Fitting a minibinder to a helical face of Cas2

The binder covers a surface formed mainly by one helix of the CRISPR-associated endoribonuclease Cas2 from Bacillota, where isoleucine, methionine and tyrosine side chains lie among charged neighbours. A minibinder of 93 residues, it meets this surface with its first two helices.

Target sequence: MKHFIITYDIKDDKRRSAIYKTLRNYAIPVQLSVFEACLKEENYIMLRYKLERLMRKNEDSIIFYRQCSRCEEDIIRLGASPEPFSDGIYIV

Starting binder sequence: SREEDEALLLSKLYELERSVDRYMAAVEAAGPGGDKEEYRETLRVAFNAHSFLQDTAAEMEREGMSAPELVEVHARLMRKVEALIGALARALQ

Predicted starting complex, target first:
């Protein structure tokens, strides 16, 4: 399993909606343009393909910040935020 | 361009193929004595990969992605995923 924070900046509303819907199949939204994911290697490969097909590389940006499992334990969440990796019940 | 789209998919298919080959080797080495929960998780991944290959086959037809290497690698990977599913099913009996 690989752990990621996924952020995106998509210039077009239609593309942003499609990317959001795609990310919802693989990850948990934690902020408006931020998802967190725990992905098997194959799902990570398939997600990257789908996102690259949807985005415009010269206008849009999607960043995957890889996290080690130890670093994940140190995430501090202030305010209203889901807990995407609690109890290991999430599988994508 | 079509060539860029084909190159993107081909790159991802090679990445997937390396992963599928590792799973197949692990299942063949451990056989029925392997970790059953790990096999069930791998089976879920294999079904997801199979669905992805069905979807990308439809996309290839729709978009006219017919480069010979792409078609060959896609078909080969589909056969490998199907073989992995069969091997996992046998190991789980």
């Amino acid at each position: 399993m690989k752990h990621f924070i996924i952020t995106y900046d998509i210039k077009d509303d239609k593309r942003r909606s499609a990317i959001y819907k795609t990310l919802r199949n693989y990850a948990i939204p934690v902020q408006l343009s931020v998802f967190e994911a725990c992905l098997k290697e194959e799902n990570y490969i398939m997600l990257r393909y789908k996102l690259e097909r949807l985005m415009r590389k010269n206008e849009d940006s999607i960043i995957f910040y890889r996290q080690c499992s130890r670093c994940e334990e140190d995430i501090i969440r202030l305010g209203a935020s889901p807990e995407p990796f609690s109890d290991g019940i999430y599988i994508v | 361009s079509r060539e860029e789209d084909e190159a993107l998919l081909l790159s991802k298919l090679y990445e997937l193929e390396r992963s599928v080959d590792r799973y197949m080797a692990a299942v063949e080495a451990a056989g029925p004595g392997g970790d059953k929960e790990e096999y069930r998780e791998t089976l879920r991944v294999a079904f997801n990969a199979h669905s992805f290959l069905q979807d990308t086959a439809a996309e290839m037809e729709r978009e006219g992605m017919s480069a010979p290497e792409l078609v060959e690698v896609h078909a080969r990977l589909m056969r490998k995923v199907e073989a992995l599913i069969g091997a996992l099913a046998r190991a789980l009996q």

All structures and outcomes here are computer predictions, not measurements. Each trial edits the baseline, meaning the best design so far, and is compared with it.

The first trial, F52H, replaces a phenylalanine on the binder's second helix that rests against target M46, Y49 and K50. The edit sharply lowers predicted affinity and is discarded. No reliable pose emerges, perhaps because the smaller, more polar histidine covers this largely nonpolar patch poorly.

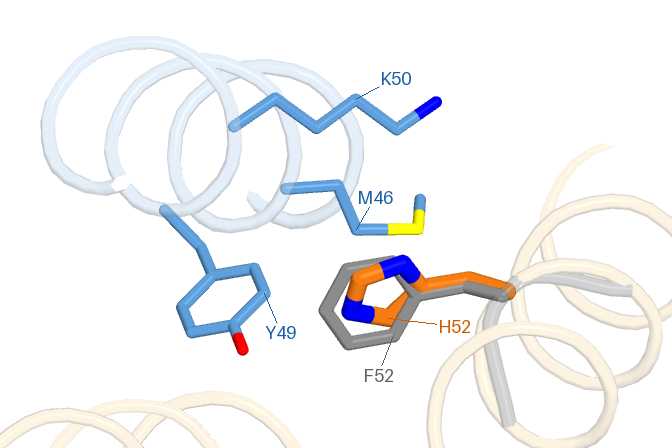
F52H overlaid on the baseline pose, with the old side chain gray, the new one orange, and target M46, Y49 and K50 blue. The close-ups each come from a single predicted structure, whose polar contacts are dashed; a bond that most other predictions lack is treated as absent in the text.

Next, Y23A removes a first-helix tyrosine hydrogen-bonded to target E42, while E59I removes a second-helix glutamate that hydrogen-bonds to target Y49 and forms a salt bridge with R53. In predicted binding, the pair is a large step backward and is dropped. The complex becomes uncertain; losing either set of polar contacts could be responsible.

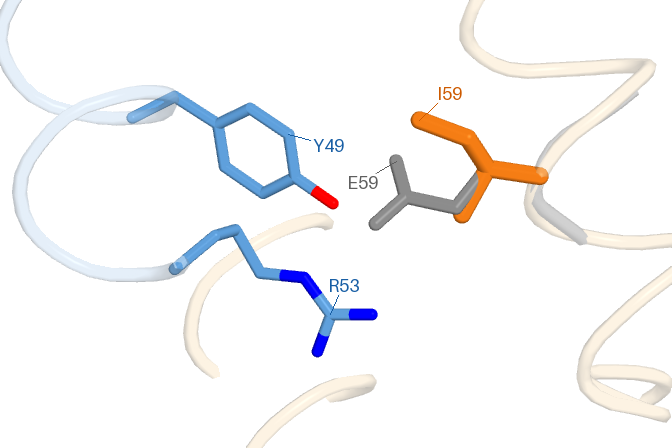
E59I overlaid on the baseline pose beside target Y49 and R53.

E41D and V45A shorten two second-helix residues that both touch target K40, with the valine also meeting target E42. With these edits the binder is expected to bind more tightly, and both enter the baseline. Binder D41 only grazes K40, and A45 retains the E42 contact. The interface loses some packing, so the contacts do not explain the gain, and neither edit can be credited alone.

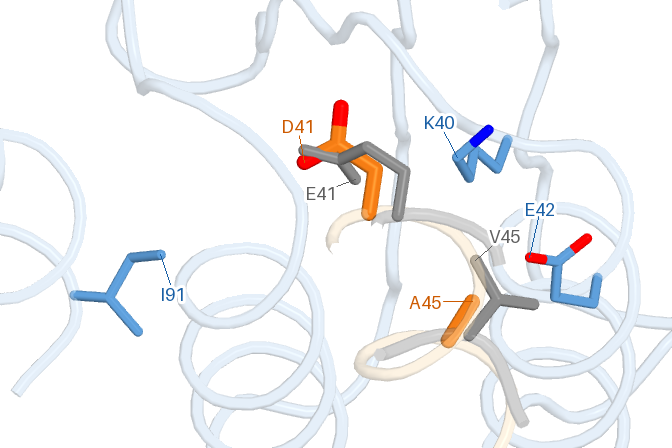
V45A and E41D with target K40, E42 and I91.

L8M alters a first-helix leucine lying against target Y49, E52 and R53. It makes little difference to modelled complex formation, and leucine stays. Methionine reaches the same residues, suggesting that either hydrophobic side chain can fill this place.

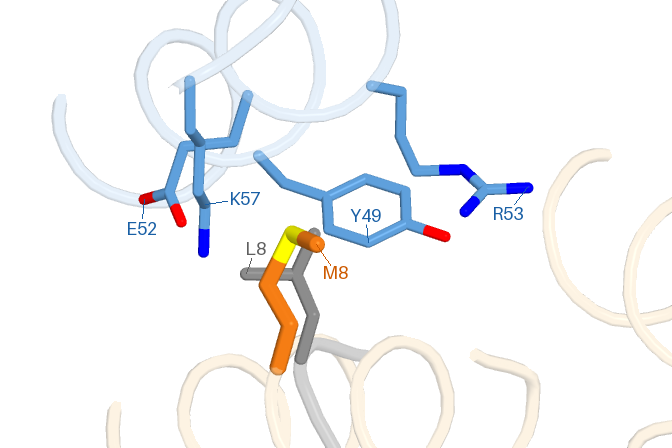
L8M with target Y49, E52 and R53.

L9W enlarges the neighbouring binder leucine, which contacts target Y49. Computed affinity falls steeply, and the edit is rejected. The binder cannot be placed with confidence, possibly because the bulky indole does not fit beside the tyrosine.

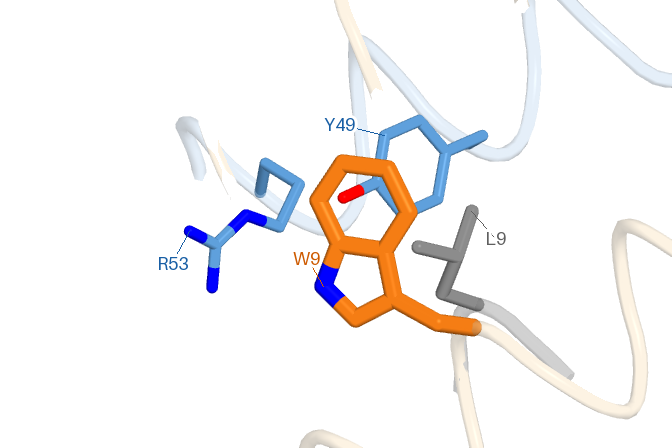
L9W superimposed on the baseline pose near target Y49 and R53.

K12R is then combined with F52H. Binder K12, on the first helix, lies along target I45, R48 and Y49 and pairs with E52, while binder F52 covers target M46 and Y49. Predicted binding is far below the baseline, which stands. No dependable pose results. F52H was already damaging alone, so little can be inferred about arginine.

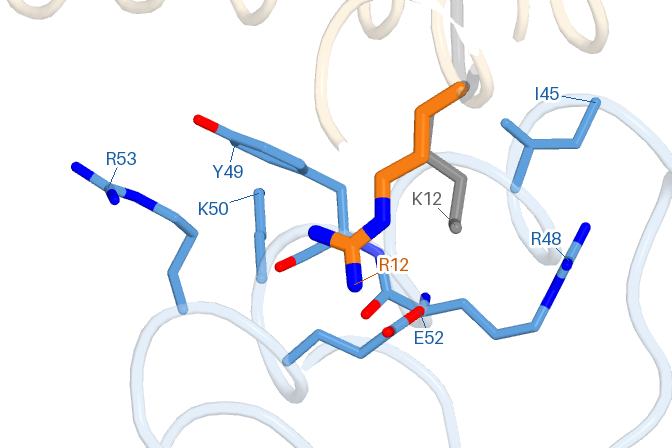
K12R overlaid on the baseline pose among target I45, R48, Y49 and E52.

E15M replaces a first-helix glutamate that touches target I45 and forms a salt bridge with R48, but sits near the like charge of target E41. The variant is expected to bind much more loosely and is set aside. Its placement is unresolved, but the salt bridge plausibly matters more than any repulsion relieved.

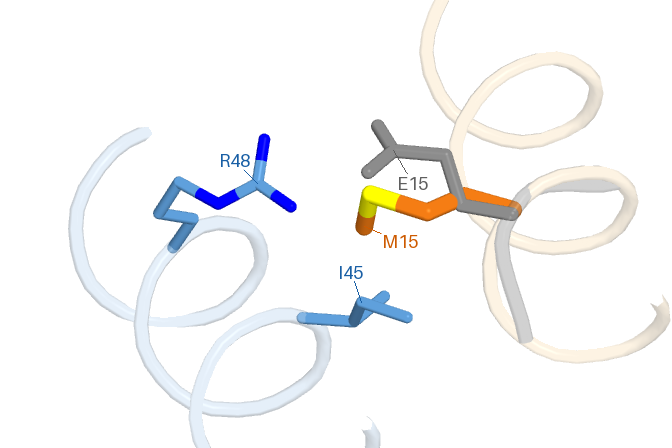
E15M laid onto the baseline pose beside target I45 and R48.

A45R puts a long, positive side chain where the binder's alanine meets target E42. The predicted consequence is a large loss, and alanine remains. No convincing complex forms. Although arginine could complement the glutamate, it may be crowded here or repelled by target K40.

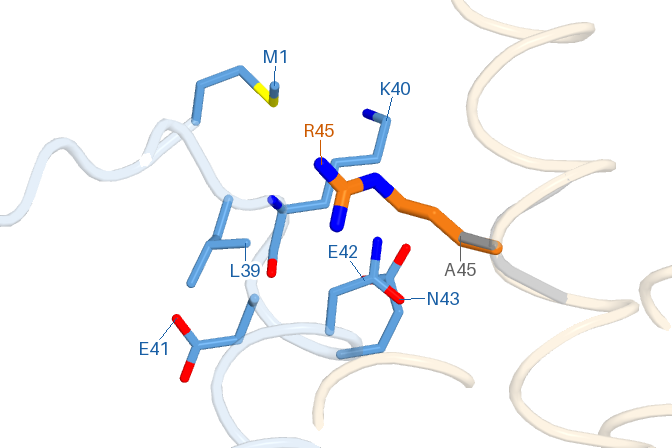
A45R overlaid on the baseline pose near target K40, E41, E42 and N43.

N48F and E63Q alter second-helix residues with only glancing contacts, the former with target N43 and M46, the latter with target R53. Together they greatly reduce predicted affinity, and neither is kept. The pose is uncertain, and such light contacts explain little, though the phenyl ring may need more room than is available.

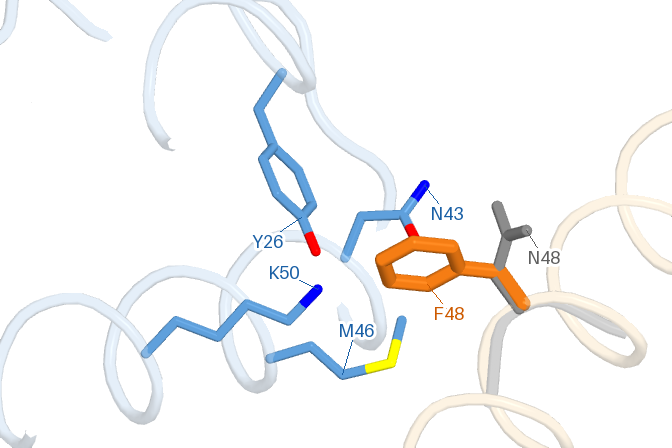
N48F superimposed on the baseline pose near target N43, M46 and K50.

L8D and K12W change the binder leucine against target Y49, E52 and R53 and the lysine paired with target E52. In modelled binding this is a major setback, and the baseline holds. There is no trustworthy pose. Aspartate may sacrifice nonpolar contact and repel E52, but its effect cannot be separated from that of tryptophan.

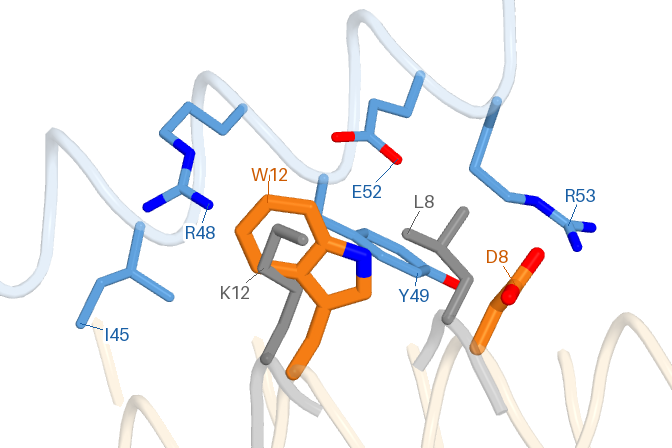
K12W and L8D with target I45, R48, Y49, E52 and R53.

Y23D replaces the binder tyrosine hydrogen-bonded to target E42. The variant is predicted to bind more tightly and becomes the baseline. Binder D23 forms a salt bridge with target K40, which appears to outweigh its closeness to the negative E42. Contacts also shift elsewhere: binder S19, D41 and A45 gain packing against target E42, M1 and K40, respectively, while binder L16 loses target I45.

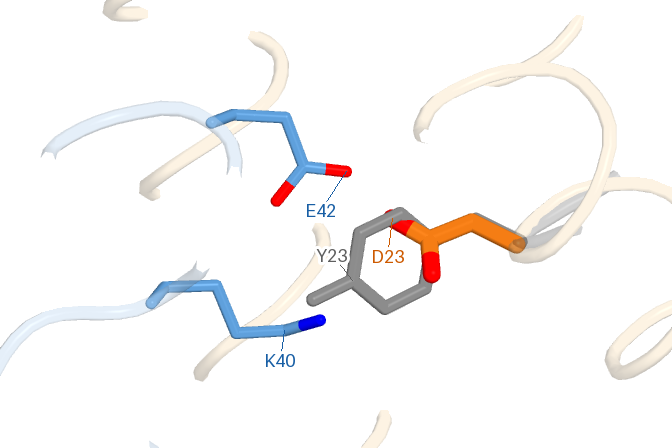
Y23D with target K40 and E42.

L8M returns alongside L9V, changing both binder leucines that touch target Y49. Computed complex formation suffers heavily, and the pair is discarded. No pose is well supported. Since L8M was roughly neutral on an earlier baseline, suspicion falls on valine, which is shorter than leucine and less suited to a helix.

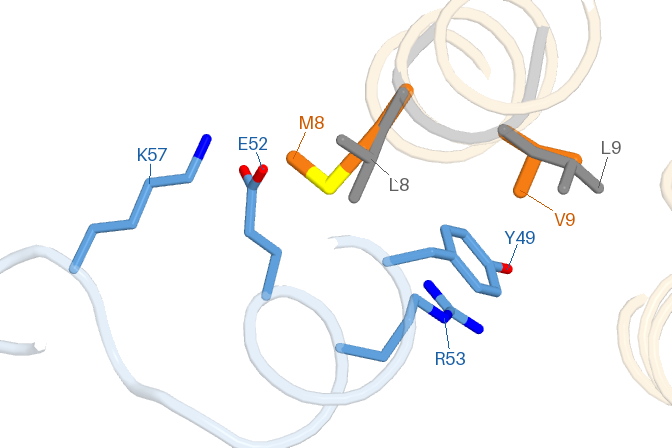
L8M and L9V overlaid on the baseline pose beside target Y49, E52 and R53.

L16Q makes a first-helix residue resting on target E42 polar, while E63A trims the binder glutamate that brushes target R53. The edits cut predicted affinity sharply and are not retained. The arrangement is unresolved. Loss of a hydrophobic side chain within the interface is a plausible cause, though neither edit is isolated.

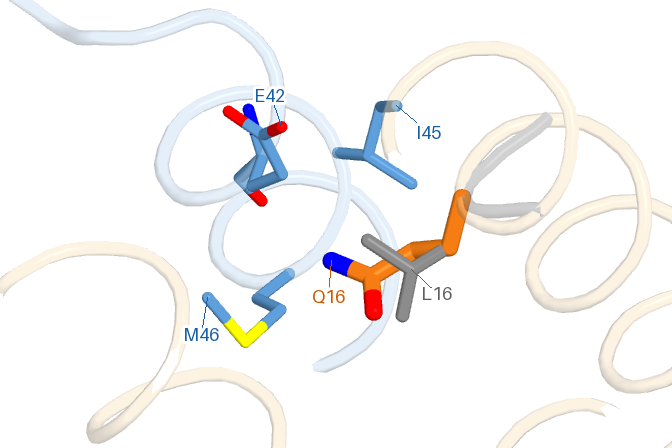
L16Q laid onto the baseline pose near target E42, I45 and M46.

E15G removes the binder side chain that contacts target I45 and pairs with R48. Predicted binding falls far behind the baseline, so glutamate stays. The binder has no reliable placement. As with methionine, the missing salt bridge is a likely cause, and glycine may also destabilize the helix.

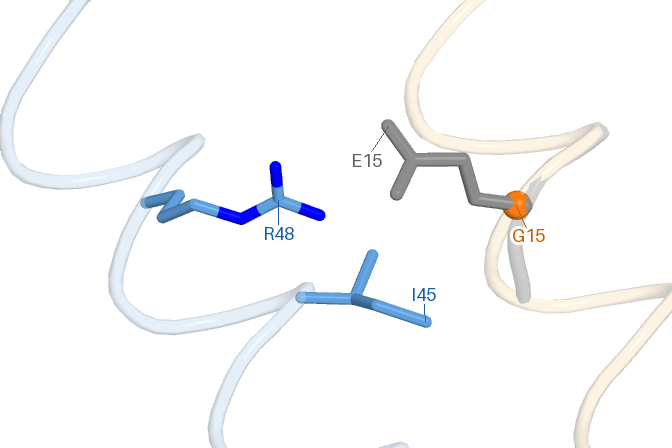
E15G overlaid on the baseline pose beside target I45 and R48.

N48L replaces a binder asparagine that, in the current baseline, hydrogen-bonds to target N43. The variant is expected to bind more loosely and is dropped. Leucine only skims target N43 and M46, and binder D41 loses its packing against target M1. The edit seems to surrender a hydrogen bond for little in return.

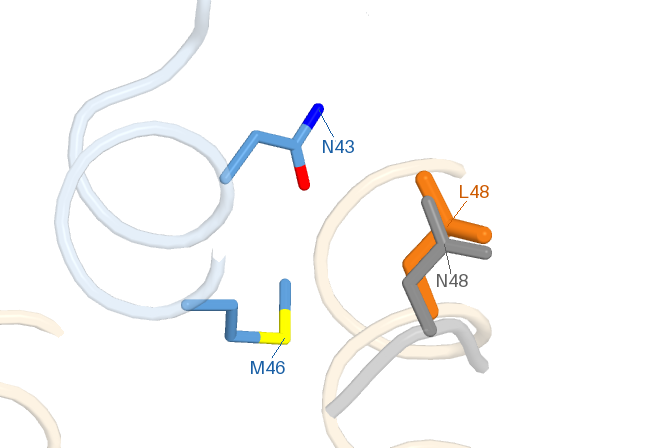
N48L with target N43 and M46.

N48H and F52L change that same partner of target N43 and the binder ring covering target M46 and Y49. The result is a large predicted loss, leaving the baseline in place. No confident arrangement is found; a disrupted hydrogen bond, reduced aromatic contact or both could account for it.

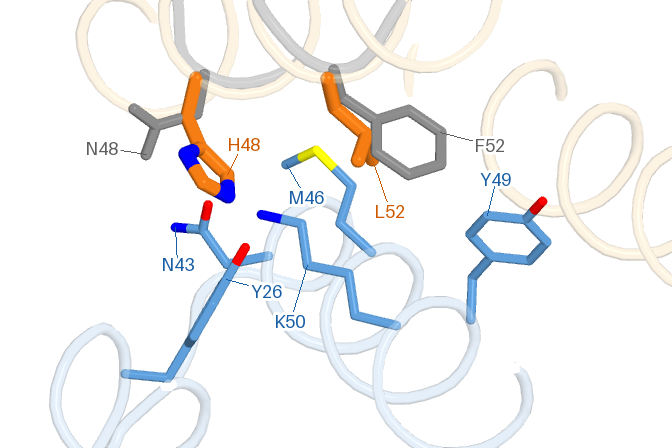
F52L and N48H superimposed on the baseline pose near target N43, M46, Y49 and K50.

K12Y exchanges the binder lysine that lies along target I45, R48 and Y49, attracted to E52 but close to the positive charge of R48. The edit raises predicted affinity and is carried forward. Tyrosine keeps those packing partners and both rests against and hydrogen-bonds to target E52. A broad, neutral ring probably compensates for the lost salt bridge by adding contact and removing repulsion.

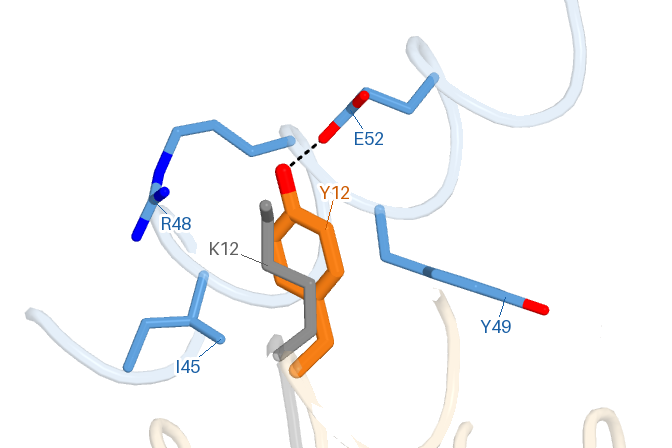
K12Y with target I45, R48, Y49 and E52.

L16P substitutes proline for the first-helix leucine touching target E42. In predicted binding it is a large step backward, and leucine is kept. Proline contacts target I45 and M46, and the second helix gains contacts, but binder E15 loses its salt bridge to target R48, binder S19 its hydrogen bond to target E42, and binder Y12 its packing against target E52. Lacking a backbone amide hydrogen, proline probably distorts the helix that carries these residues.

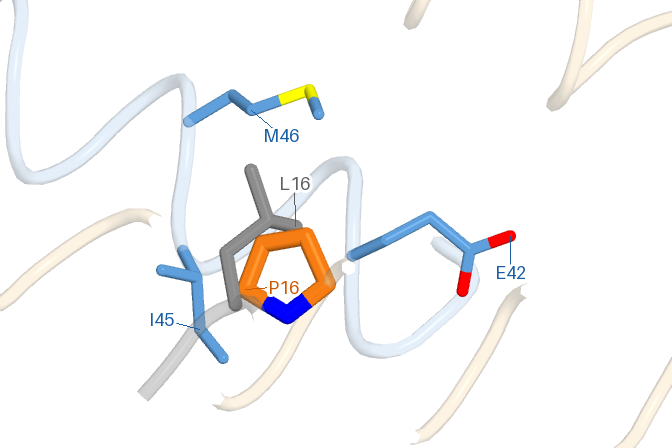
L16P with target E42, I45 and M46.

The best design overall carries K12Y, Y23D, E41D and V45A, and is predicted to bind far better than the starting binder, with a confidently modelled interface.

Final binder sequence: SREEDEALLLSYLYELERSVDRDMAAVEAAGPGGDKEEYRDTLRAAFNAHSFLQDTAAEMEREGMSAPELVEVHARLMRKVEALIGALARALQ

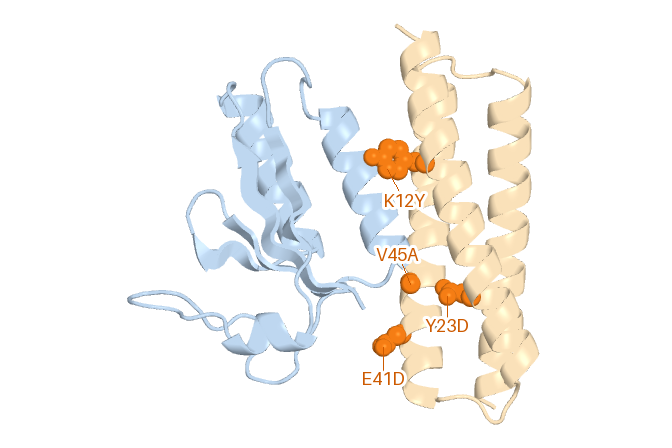
The final complex, with the target pale blue, the binder pale orange and side chains that differ from the start shown as orange spheres.

The predictions favor a binder that surrounds target M46 and Y49 with nonpolar and aromatic side chains: leucine or methionine at binder position 8, leucine at 9, phenylalanine at 52, and at 12 a tyrosine that also hydrogen-bonds to target E52. Around this centre they favor acidic residues facing the target's positive charges, with binder D23 at target K40, binder E15 at target R48, and binder D5 and E59 at target R53. Binder S19 and N48 add hydrogen bonds to target E42 and N43. Among these polar positions, single edits support 15, 23 and 48, whereas 59 changes only in a pair and 5 and 19 are untested.

The predictions also favor keeping leucine at binder position 16, with aspartate at 41 and alanine at 45 taken together. They argue against histidine at 52, tryptophan at 9, arginine at 45, nonpolar replacements for the polar partners at 15 and 48, and glycine at 15 or proline at 16, within the helix that carries much of the interface.